Engineer: The target is the large ribosomal subunit protein bL21 from Similichlamydia: MDLAYAVARTGGKQYKFEPGHYVDVELLGAESGQTLELCDVLAIRENGGKLVLGSPFIPGAKVVVRVLGSVAGEKLIFFRYKRRKRCRRRLGHRQKYSRIEVLEIVRG

The starting binder is a nanobody: QVQLQESGGGLVQAGGSLRLSCAASGNSYYLLLMGWYRQAPGKEREFVAAIDDEGYAGYADSVKGRFTISRDNAKNTVYLQMNSLKPEDTAVYYCASLARFYWGQGTQVTVSS

Structure prediction before any mutation:
């Protein structure tokens, strides 16, 4: 039976991973094109509606992903008084995320 | 950061019912999978039930058919309806996010025979 999605933890957050879709997660520090396995799988939902749960993780379960690249989030703009260098640049800081494509969910 | 507040515990006769509530606050990335665990004296904490954000639920075999987990996403509240209670259901019940990532303080359920 095909698996609908997995709920897994990475970067301290839970994400829902559906095969064939991408997810933007906390930056993984991996290169574009790299394949990774996310092993902290909390739950897997089967297409028949069954939710398989771990204690807290499902032993041997993985979400296999491919890193598509880094993606900048919404630009965070701040202006600090001590930065009066007259260059007129705006110091934007964008939160960065890893965009990962979900290749497969392994039951374990 | 997540804050979890359980309520609804108490003393009940065998065969009776209780409804536990867990009010949660925090970022939705921490609240996708919510659940209930319990710990009887001298035993390890054990899984009771969990529910994802779409309402799909899973239960421990020992409570299937007697307990129902539900959630109200608008209120960030998870409920555990416990029917046909048995003395062996006596425990401190904990609301949890990520199965053990965040825990509430617990609420005591005591089932007298």
């Amino acid at each position: 039976m095909d698996l609908a999605y997995a709920v897994a933890r990475t970067g301290g957050k839970q994400y829902k991973f559906e095969p064939g879709h991408y997810v933007d997660v906390e930056l993984l520090g991996a290169e574009s094109g790299q394949t990774l396995e996310l092993c902290d799988v909390l739950a897997i939902r089967e297409n028949g509606g069954k939710l398989v749960l771990g204690s807290p993780f499902i032993p041997g379960a993985k979400v296999v992903v491919r890193v598509l690249g880094s993606v900048a989030g919404e630009k965070l703009i701040f202006f600090r008084y001590k930065r009066r260098k007259r260059c007129r640049r705006r110091l934007g800081h964008r939160q960065k995320y890893s965009r990962i494509e979900v290749l497969e969910i392994v039951r374990g | 950061q997540v804050q979890l507040q359980e309520s609804g515990g108490g003393l009940v006769q065998a065969g009776g019912s209780l409804r536990l509530s867990c009010a949660a606050s925090g970022n939705s990335y921490y609240l996708l999978l919510m659940g209930w665990y319990r710990q009887a004296p001298g035993k390890e904490r054990e899984f009771v039930a969990a529910i994802d954000d779409e309402g799909y639920a899973g239960y421990a075999d020992s409570v299937k058919g007697r307990f129902t987990i539900s959630r109200d996403n608008a209120k960030n509240t998870v409920y555990l309806q416990m029917n046909s209670l048995k003395p062996e259901d006596t425990a401190v019940y904990y609301c949890a996010s990520l199965a053990r990532f965040y825990w509430g303080q617990g609420t005591q359920v005591t089932v007298s025979s």

Where do they meet, numbering sequentially along each chain?

Analyst: Mostly on the target's strands. One part of the site includes Tyr5, Val7, Arg9 and the stretch from Gly12 to Lys16; another includes Leu42, Arg45, Gly49, Leu51 and Leu53. All three binder CDRs take part, along with framework Phe47. Every structure and effect here comes from computing and comparing interfaces, and none is measured.

Engineer: Binder Tyr56, in CDR2, rests against target Arg45, Gly49 and Leu51. Could Y56E cost the binder some of its grip?

Analyst: Yes, the predicted grip loosens. The mutant has no reliable placement, so its contacts are unknown. Glutamate could in principle pair with Arg45, but probably cannot replace a broad ring lying across this patch.

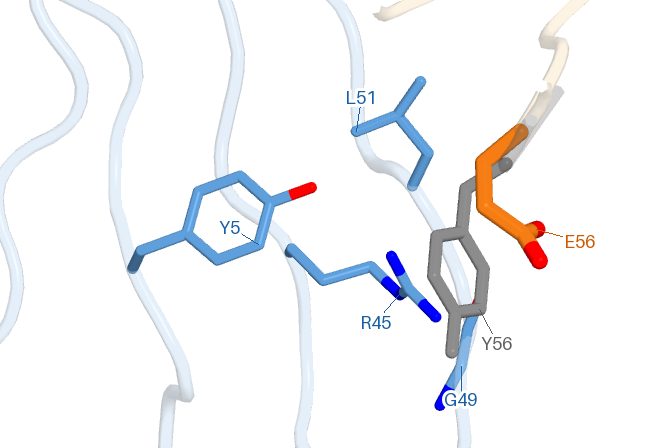
Y56E beside target Tyr5, Arg45, Gly49 and Leu51, with the old side chain gray, the new one orange and target residues blue. In every panel, a dashed line is a polar contact in that particular model; the text counts only contacts that most of the models share.

Engineer: Y56N replaces the same ring with a neutral amide. Does binding go down?

Analyst: Yes, it is predicted to fall, again without a dependable pose. That suggests glutamate's charge is not the whole problem, since both substitutions remove the aromatic surface.

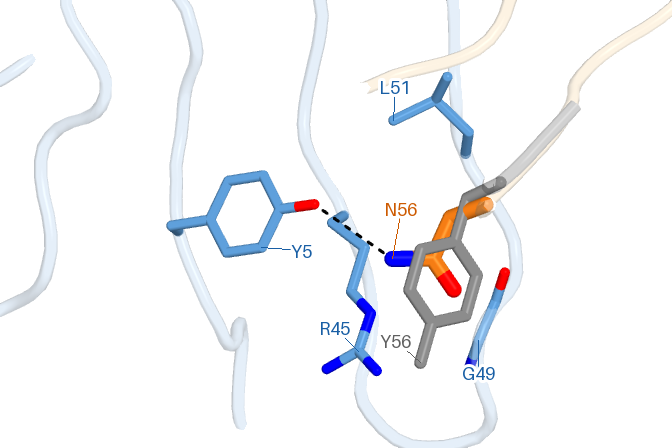
Y56N with target Tyr5, Arg45, Gly49 and Leu51.

Engineer: Binder Tyr29, in CDR1, lies against target Lys13 and Tyr15, and its backbone hydrogen-bonds to that of Gln14. Is Y29T a gain, a loss or neutral?

Analyst: A predicted loss, with the binder's position uncertain. Threonine can still offer backbone hydrogen bonds, but is probably too short to cover both neighbouring side chains.

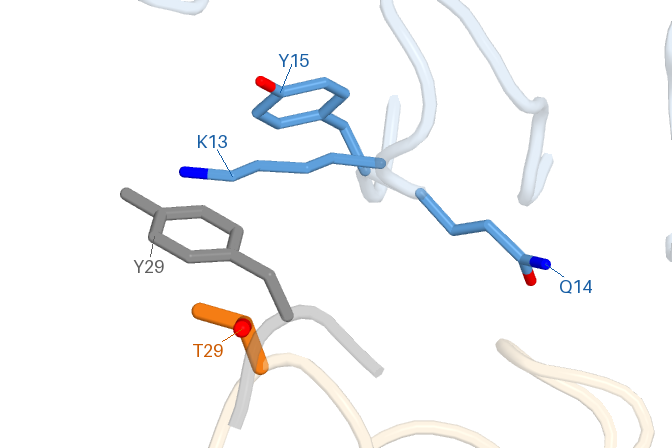
Y29T with target Lys13, Gln14 and Tyr15.

Engineer: Binder Glu54, in CDR2, touches target Tyr5 and forms a salt bridge with Lys16. Is binding preserved with E54D?

Analyst: Yes, essentially preserved in the prediction. Aspartate keeps the salt bridge but drops the Tyr5 contact, and binder Leu98 no longer touches target Gln14. Charge seems to matter more than reach here. The starting design remains the running best.

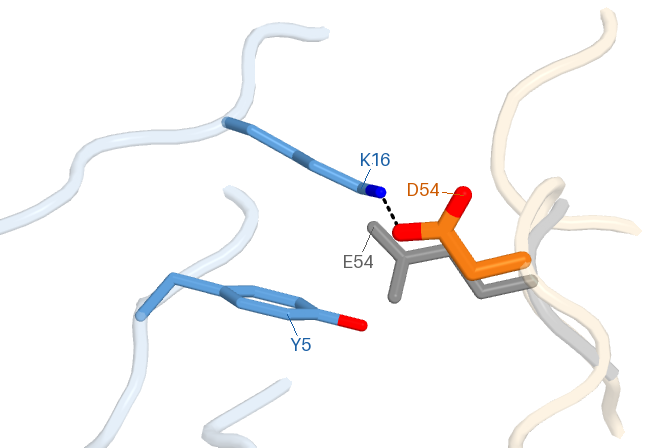
E54D with target Tyr5 and Lys16.

Engineer: Binder Ser97, in CDR3, only grazes target Gln14. Does S97A enhance affinity, reduce it or leave it alone?

Analyst: It is predicted to be about neutral. Alanine also just brushes Gln14, while binder Leu98 picks up a contact with target Arg9. The hydroxyl apparently contributes little, and the substitution is not kept.

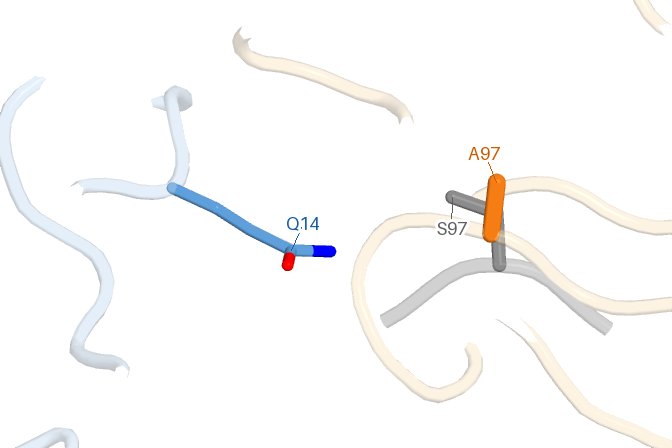
S97A with target Gln14.

Engineer: Back to binder Tyr29 and its contacts with target Lys13, Gln14 and Tyr15. Could Y29R weaken the hold?

Analyst: Yes, the modelled hold weakens, and no trustworthy pose emerges. Arginine has the length threonine lacks, though it brings positive charge near Lys13. Taken together, the two mutants suggest that the aromatic ring is what counts.

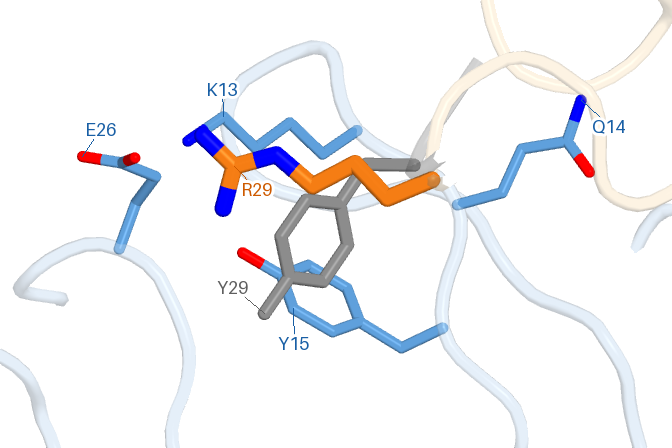
Y29R laid onto the earlier design's pose, with target Lys13, Gln14, Tyr15 and Glu26.

Engineer: Binder Leu32, in CDR1, sits against target Gln14 and Tyr15. Does binding drop with L32I?

Analyst: No, predicted binding rises instead. Isoleucine keeps both contacts and adds target Val7. Branching closer to the backbone probably puts its hydrophobic bulk where this strand surface can use it. This mutant becomes the running best.

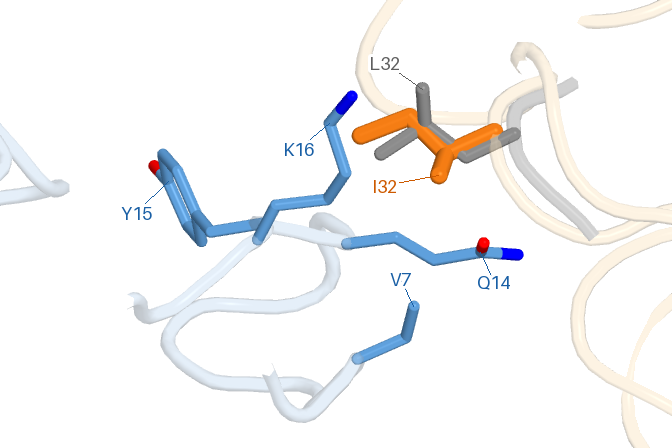
L32I with target Val7, Gln14, Tyr15 and Lys16.

Engineer: Next door, binder Leu33 nestles against target Leu42 and Leu53 and has a backbone hydrogen bond to Gln14. How would you label L33I?

Analyst: As a computed loss. The hydrogen bond survives, but the side chain trades the two leucines for target Val7 and Ala43. Leucine's shape seems to suit that hydrophobic pair better, so the same swap can have opposite effects at adjacent positions.

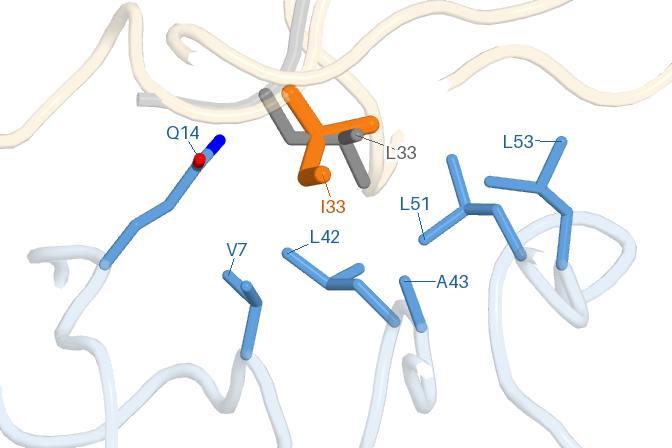
L33I with target Val7, Gln14, Leu42, Ala43, Leu51 and Leu53.

Engineer: With Ile32 in place, binder Tyr56 still covers target Arg45, Gly49 and Leu51. Does Y56N preserve binding in this background?

Analyst: No, predicted binding is reduced. This time there is a pose to read: asparagine hydrogen-bonds to target Tyr5 and touches Arg45 and Leu51, but misses Gly49. The new bond apparently does not repay the smaller footprint.

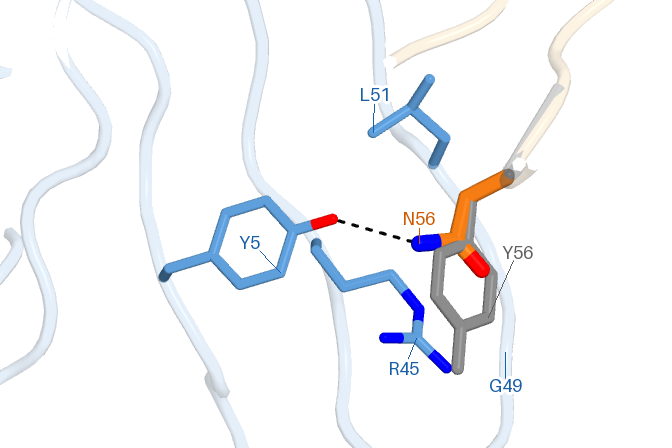
Y56N in the Ile32 background, with target Tyr5, Arg45, Gly49 and Leu51.

Engineer: E54K reverses the charge of binder Glu54, which touches target Tyr5 and pairs with Lys16. How do you categorise it?

Analyst: Affinity-reducing, by prediction. The salt bridge gives way to a positive charge close to Lys16. Repulsion and the lost pairing are the likely causes, consistent with aspartate being tolerated.

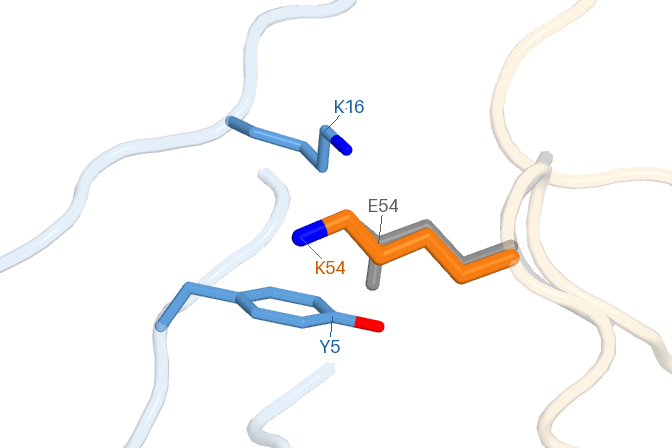
E54K with target Tyr5 and Lys16.

Engineer: Binder Ala99, in CDR3, leans on target Pro56. Could A99G cost some grip?

Analyst: No, the computed grip tightens. The Pro56 contact goes, but Gly99 makes a backbone hydrogen bond to target Arg9, and binder Leu98 gains one to Gln14. Glycine's flexibility may let the loop settle where its backbone can bond. A99G joins L32I in the running best.

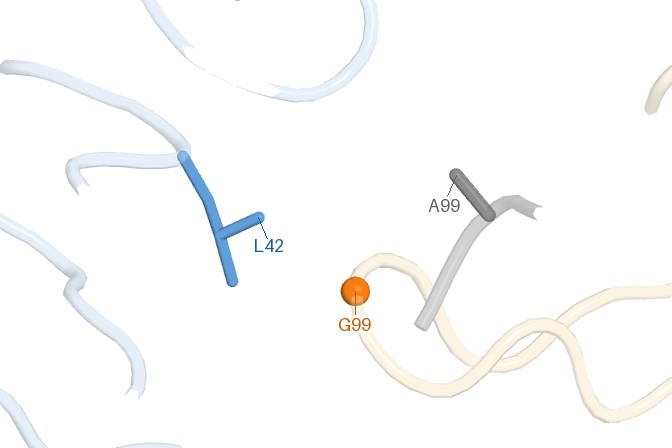
A99G with the old binder laid onto the new pose, and target Leu42.

Engineer: Binder Tyr30, in CDR1, rests on target Lys13. Does Y30H bring binding down?

Analyst: No, it stays about level in the prediction. Histidine keeps the Lys13 contact and adds a hydrogen bond to the backbone of target Gly12, perhaps offsetting its smaller ring. The running best retains tyrosine.

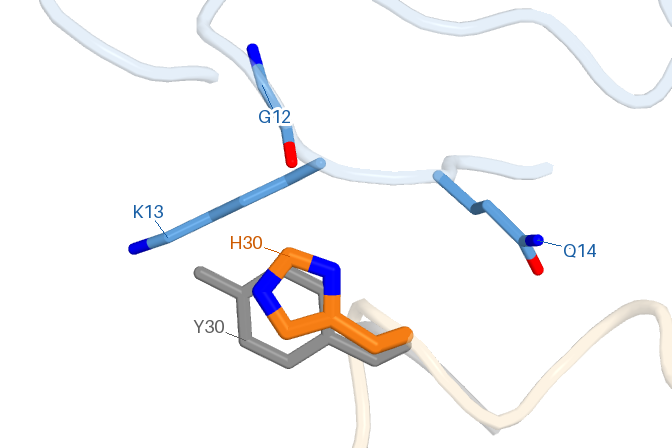
Y30H with target Gly12, Lys13 and Gln14.

Engineer: Now that Gly99 is present too, take Y56N again, replacing the binder ring on target Arg45, Gly49 and Leu51. Gain, loss or neutral?

Analyst: A modelled loss. Asparagine hydrogen-bonds to both target Tyr5 and Arg45 and still touches Leu51, yet leaves Gly49 uncovered. Even this extra polar bonding seems worth less than the ring's packing.

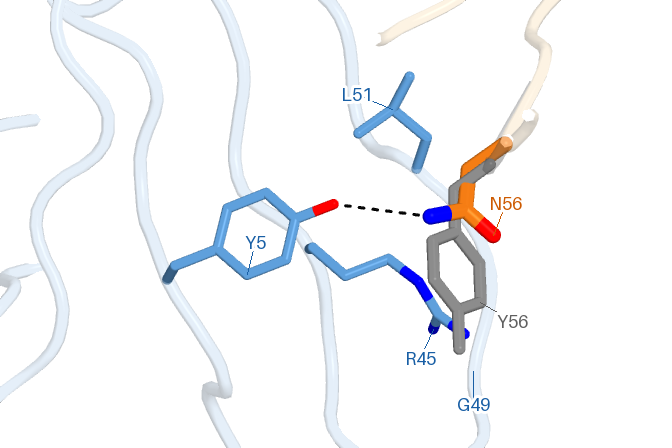
Y56N in the Ile32 and Gly99 background, with target Tyr5, Arg45, Gly49 and Leu51.

Engineer: Binder Asp52, in CDR2, hydrogen-bonds to target Tyr5. Does binding survive D52F?

Analyst: Predicted binding is greatly reduced, and the mutant cannot be placed with confidence. Phenylalanine cannot make that hydrogen bond, and its bulk may also crowd the site.

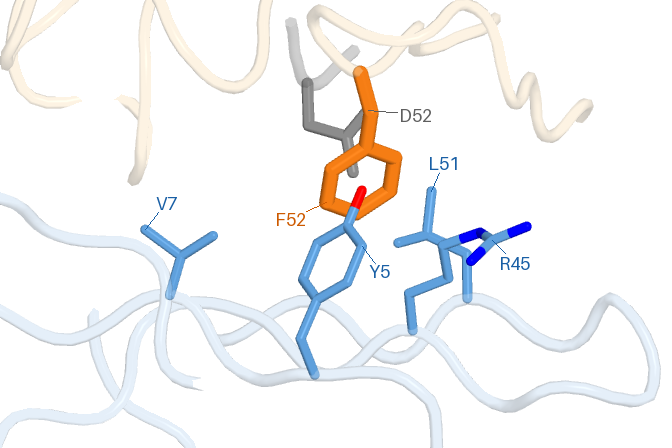
D52F with target Tyr5, Val7, Arg45 and Leu51.

Engineer: D52A replaces that same partner of target Tyr5 with something small. Which category does it fall into?

Analyst: Strongly affinity-reducing, as modelled. Alanine hardly reaches target Tyr5 or Leu51. Binder Glu54 gains a hydrogen bond to Tyr5 and a salt bridge with target Arg45, without rescuing the mutant. Bulk cannot explain this loss, which points to the missing aspartate itself.

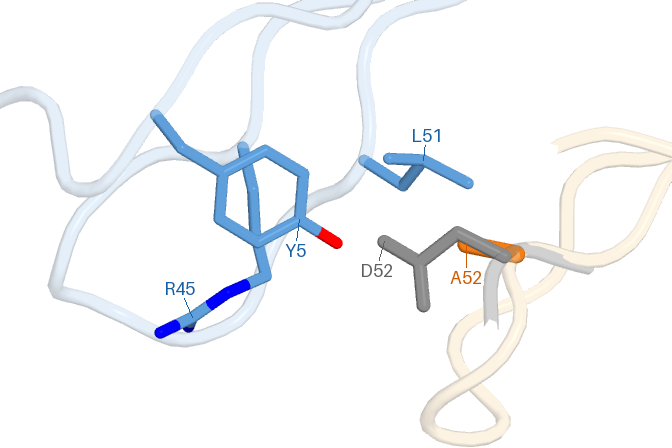
D52A with target Tyr5, Arg45 and Leu51.

Engineer: Binder Arg100, in CDR3, has no lasting contact with the target. Could R100T loosen the grip?

Analyst: No, the grip is predicted to tighten. Threonine settles against target Gln14. A compact side chain may fit there more readily, and shedding a positive charge may help at a site containing Arg9 and Lys13. R100T is carried into the running best.

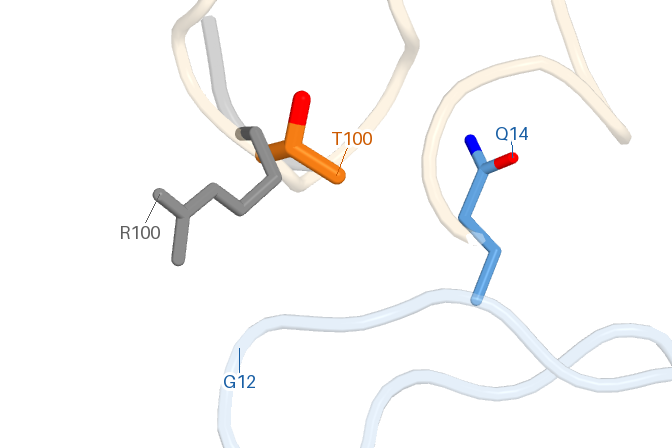
R100T with target Gly12 and Gln14.

Engineer: Y30W enlarges the binder ring resting on target Lys13. Does binding fall?

Analyst: Yes, computed binding goes down. Tryptophan touches Lys13 and hydrogen-bonds to the backbone of target Gly12, just as histidine does, so the contacts do not explain the difference. The larger ring may simply be harder to accommodate.

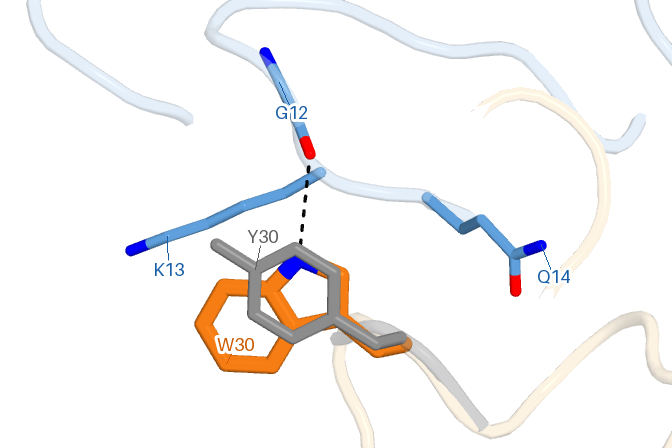
Y30W with target Gly12, Lys13 and Gln14.

Engineer: In the running best, binder Asp52 both hydrogen-bonds to target Tyr5 and presses against it. What label does D52P get?

Analyst: A large predicted loss. Proline touches target Leu51 instead, and binder Glu54 exchanges its packing on Tyr5 for a backbone hydrogen bond to it. Proline may strain the loop, but what it shares with phenylalanine and alanine is the absence of aspartate's hydrogen-bonding carboxylate.

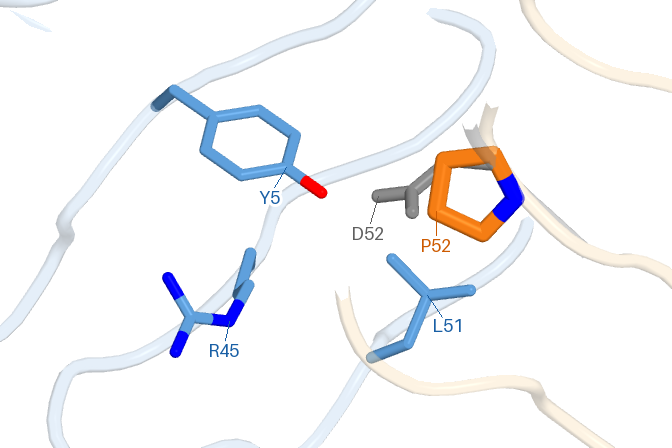
D52P with target Tyr5, Arg45 and Leu51.

Engineer: Which design comes out best overall?

Analyst: The one carrying L32I, A99G and R100T: QVQLQESGGGLVQAGGSLRLSCAASGNSYYLILMGWYRQAPGKEREFVAAIDDEGYAGYADSVKGRFTISRDNAKNTVYLQMNSLKPEDTAVYYCASLGTFYWGQGTQVTVSS

Its predicted binding is far better than that of the starting design, and its interface is modelled with confidence.

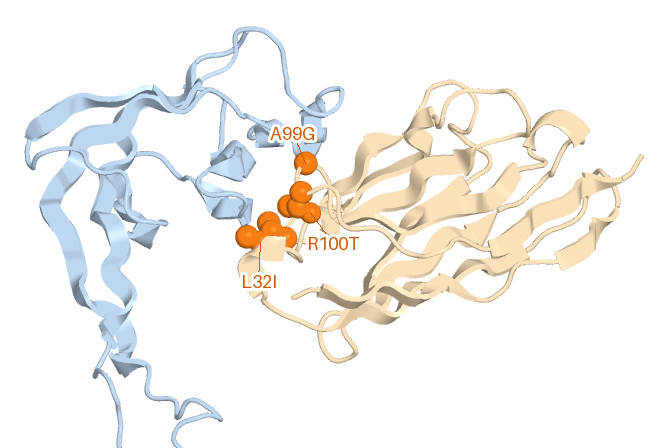
The whole final complex, with the target pale blue, the binder pale orange and the side chains that differ from the start as orange spheres.

Engineer: So what does this target want from a binder?

Analyst: The predictions favor an interface centred on target Gln14, which hydrogen-bonds with the backbone of binder residues 29, 32, 33 and 98. Around it, they favor tyrosine at binder position 29 against target Lys13 and Tyr15, isoleucine at 32 reaching Val7, and leucine at 33 against Leu42 and Leu53. Binder position 30 accepts tyrosine or histidine.

In CDR2, they favor aspartate at 52 for target Tyr5, either acidic residue at 54 for Lys16, and tyrosine at 56 across Arg45, Gly49 and Leu51. Binder Asp53 also pairs with Lys16, although no mutant tests it. In CDR3, they favor glycine at 99, bonding to target Arg9 through its backbone, and a compact threonine at 100 against Gln14.

Above all, the predictions argue against nonpolar replacements for binder Asp52. They also disfavor removing the ring at 29 or 56, even for new hydrogen bonds at 56, and placing tryptophan at 30, isoleucine at 33 or a positive charge at 54.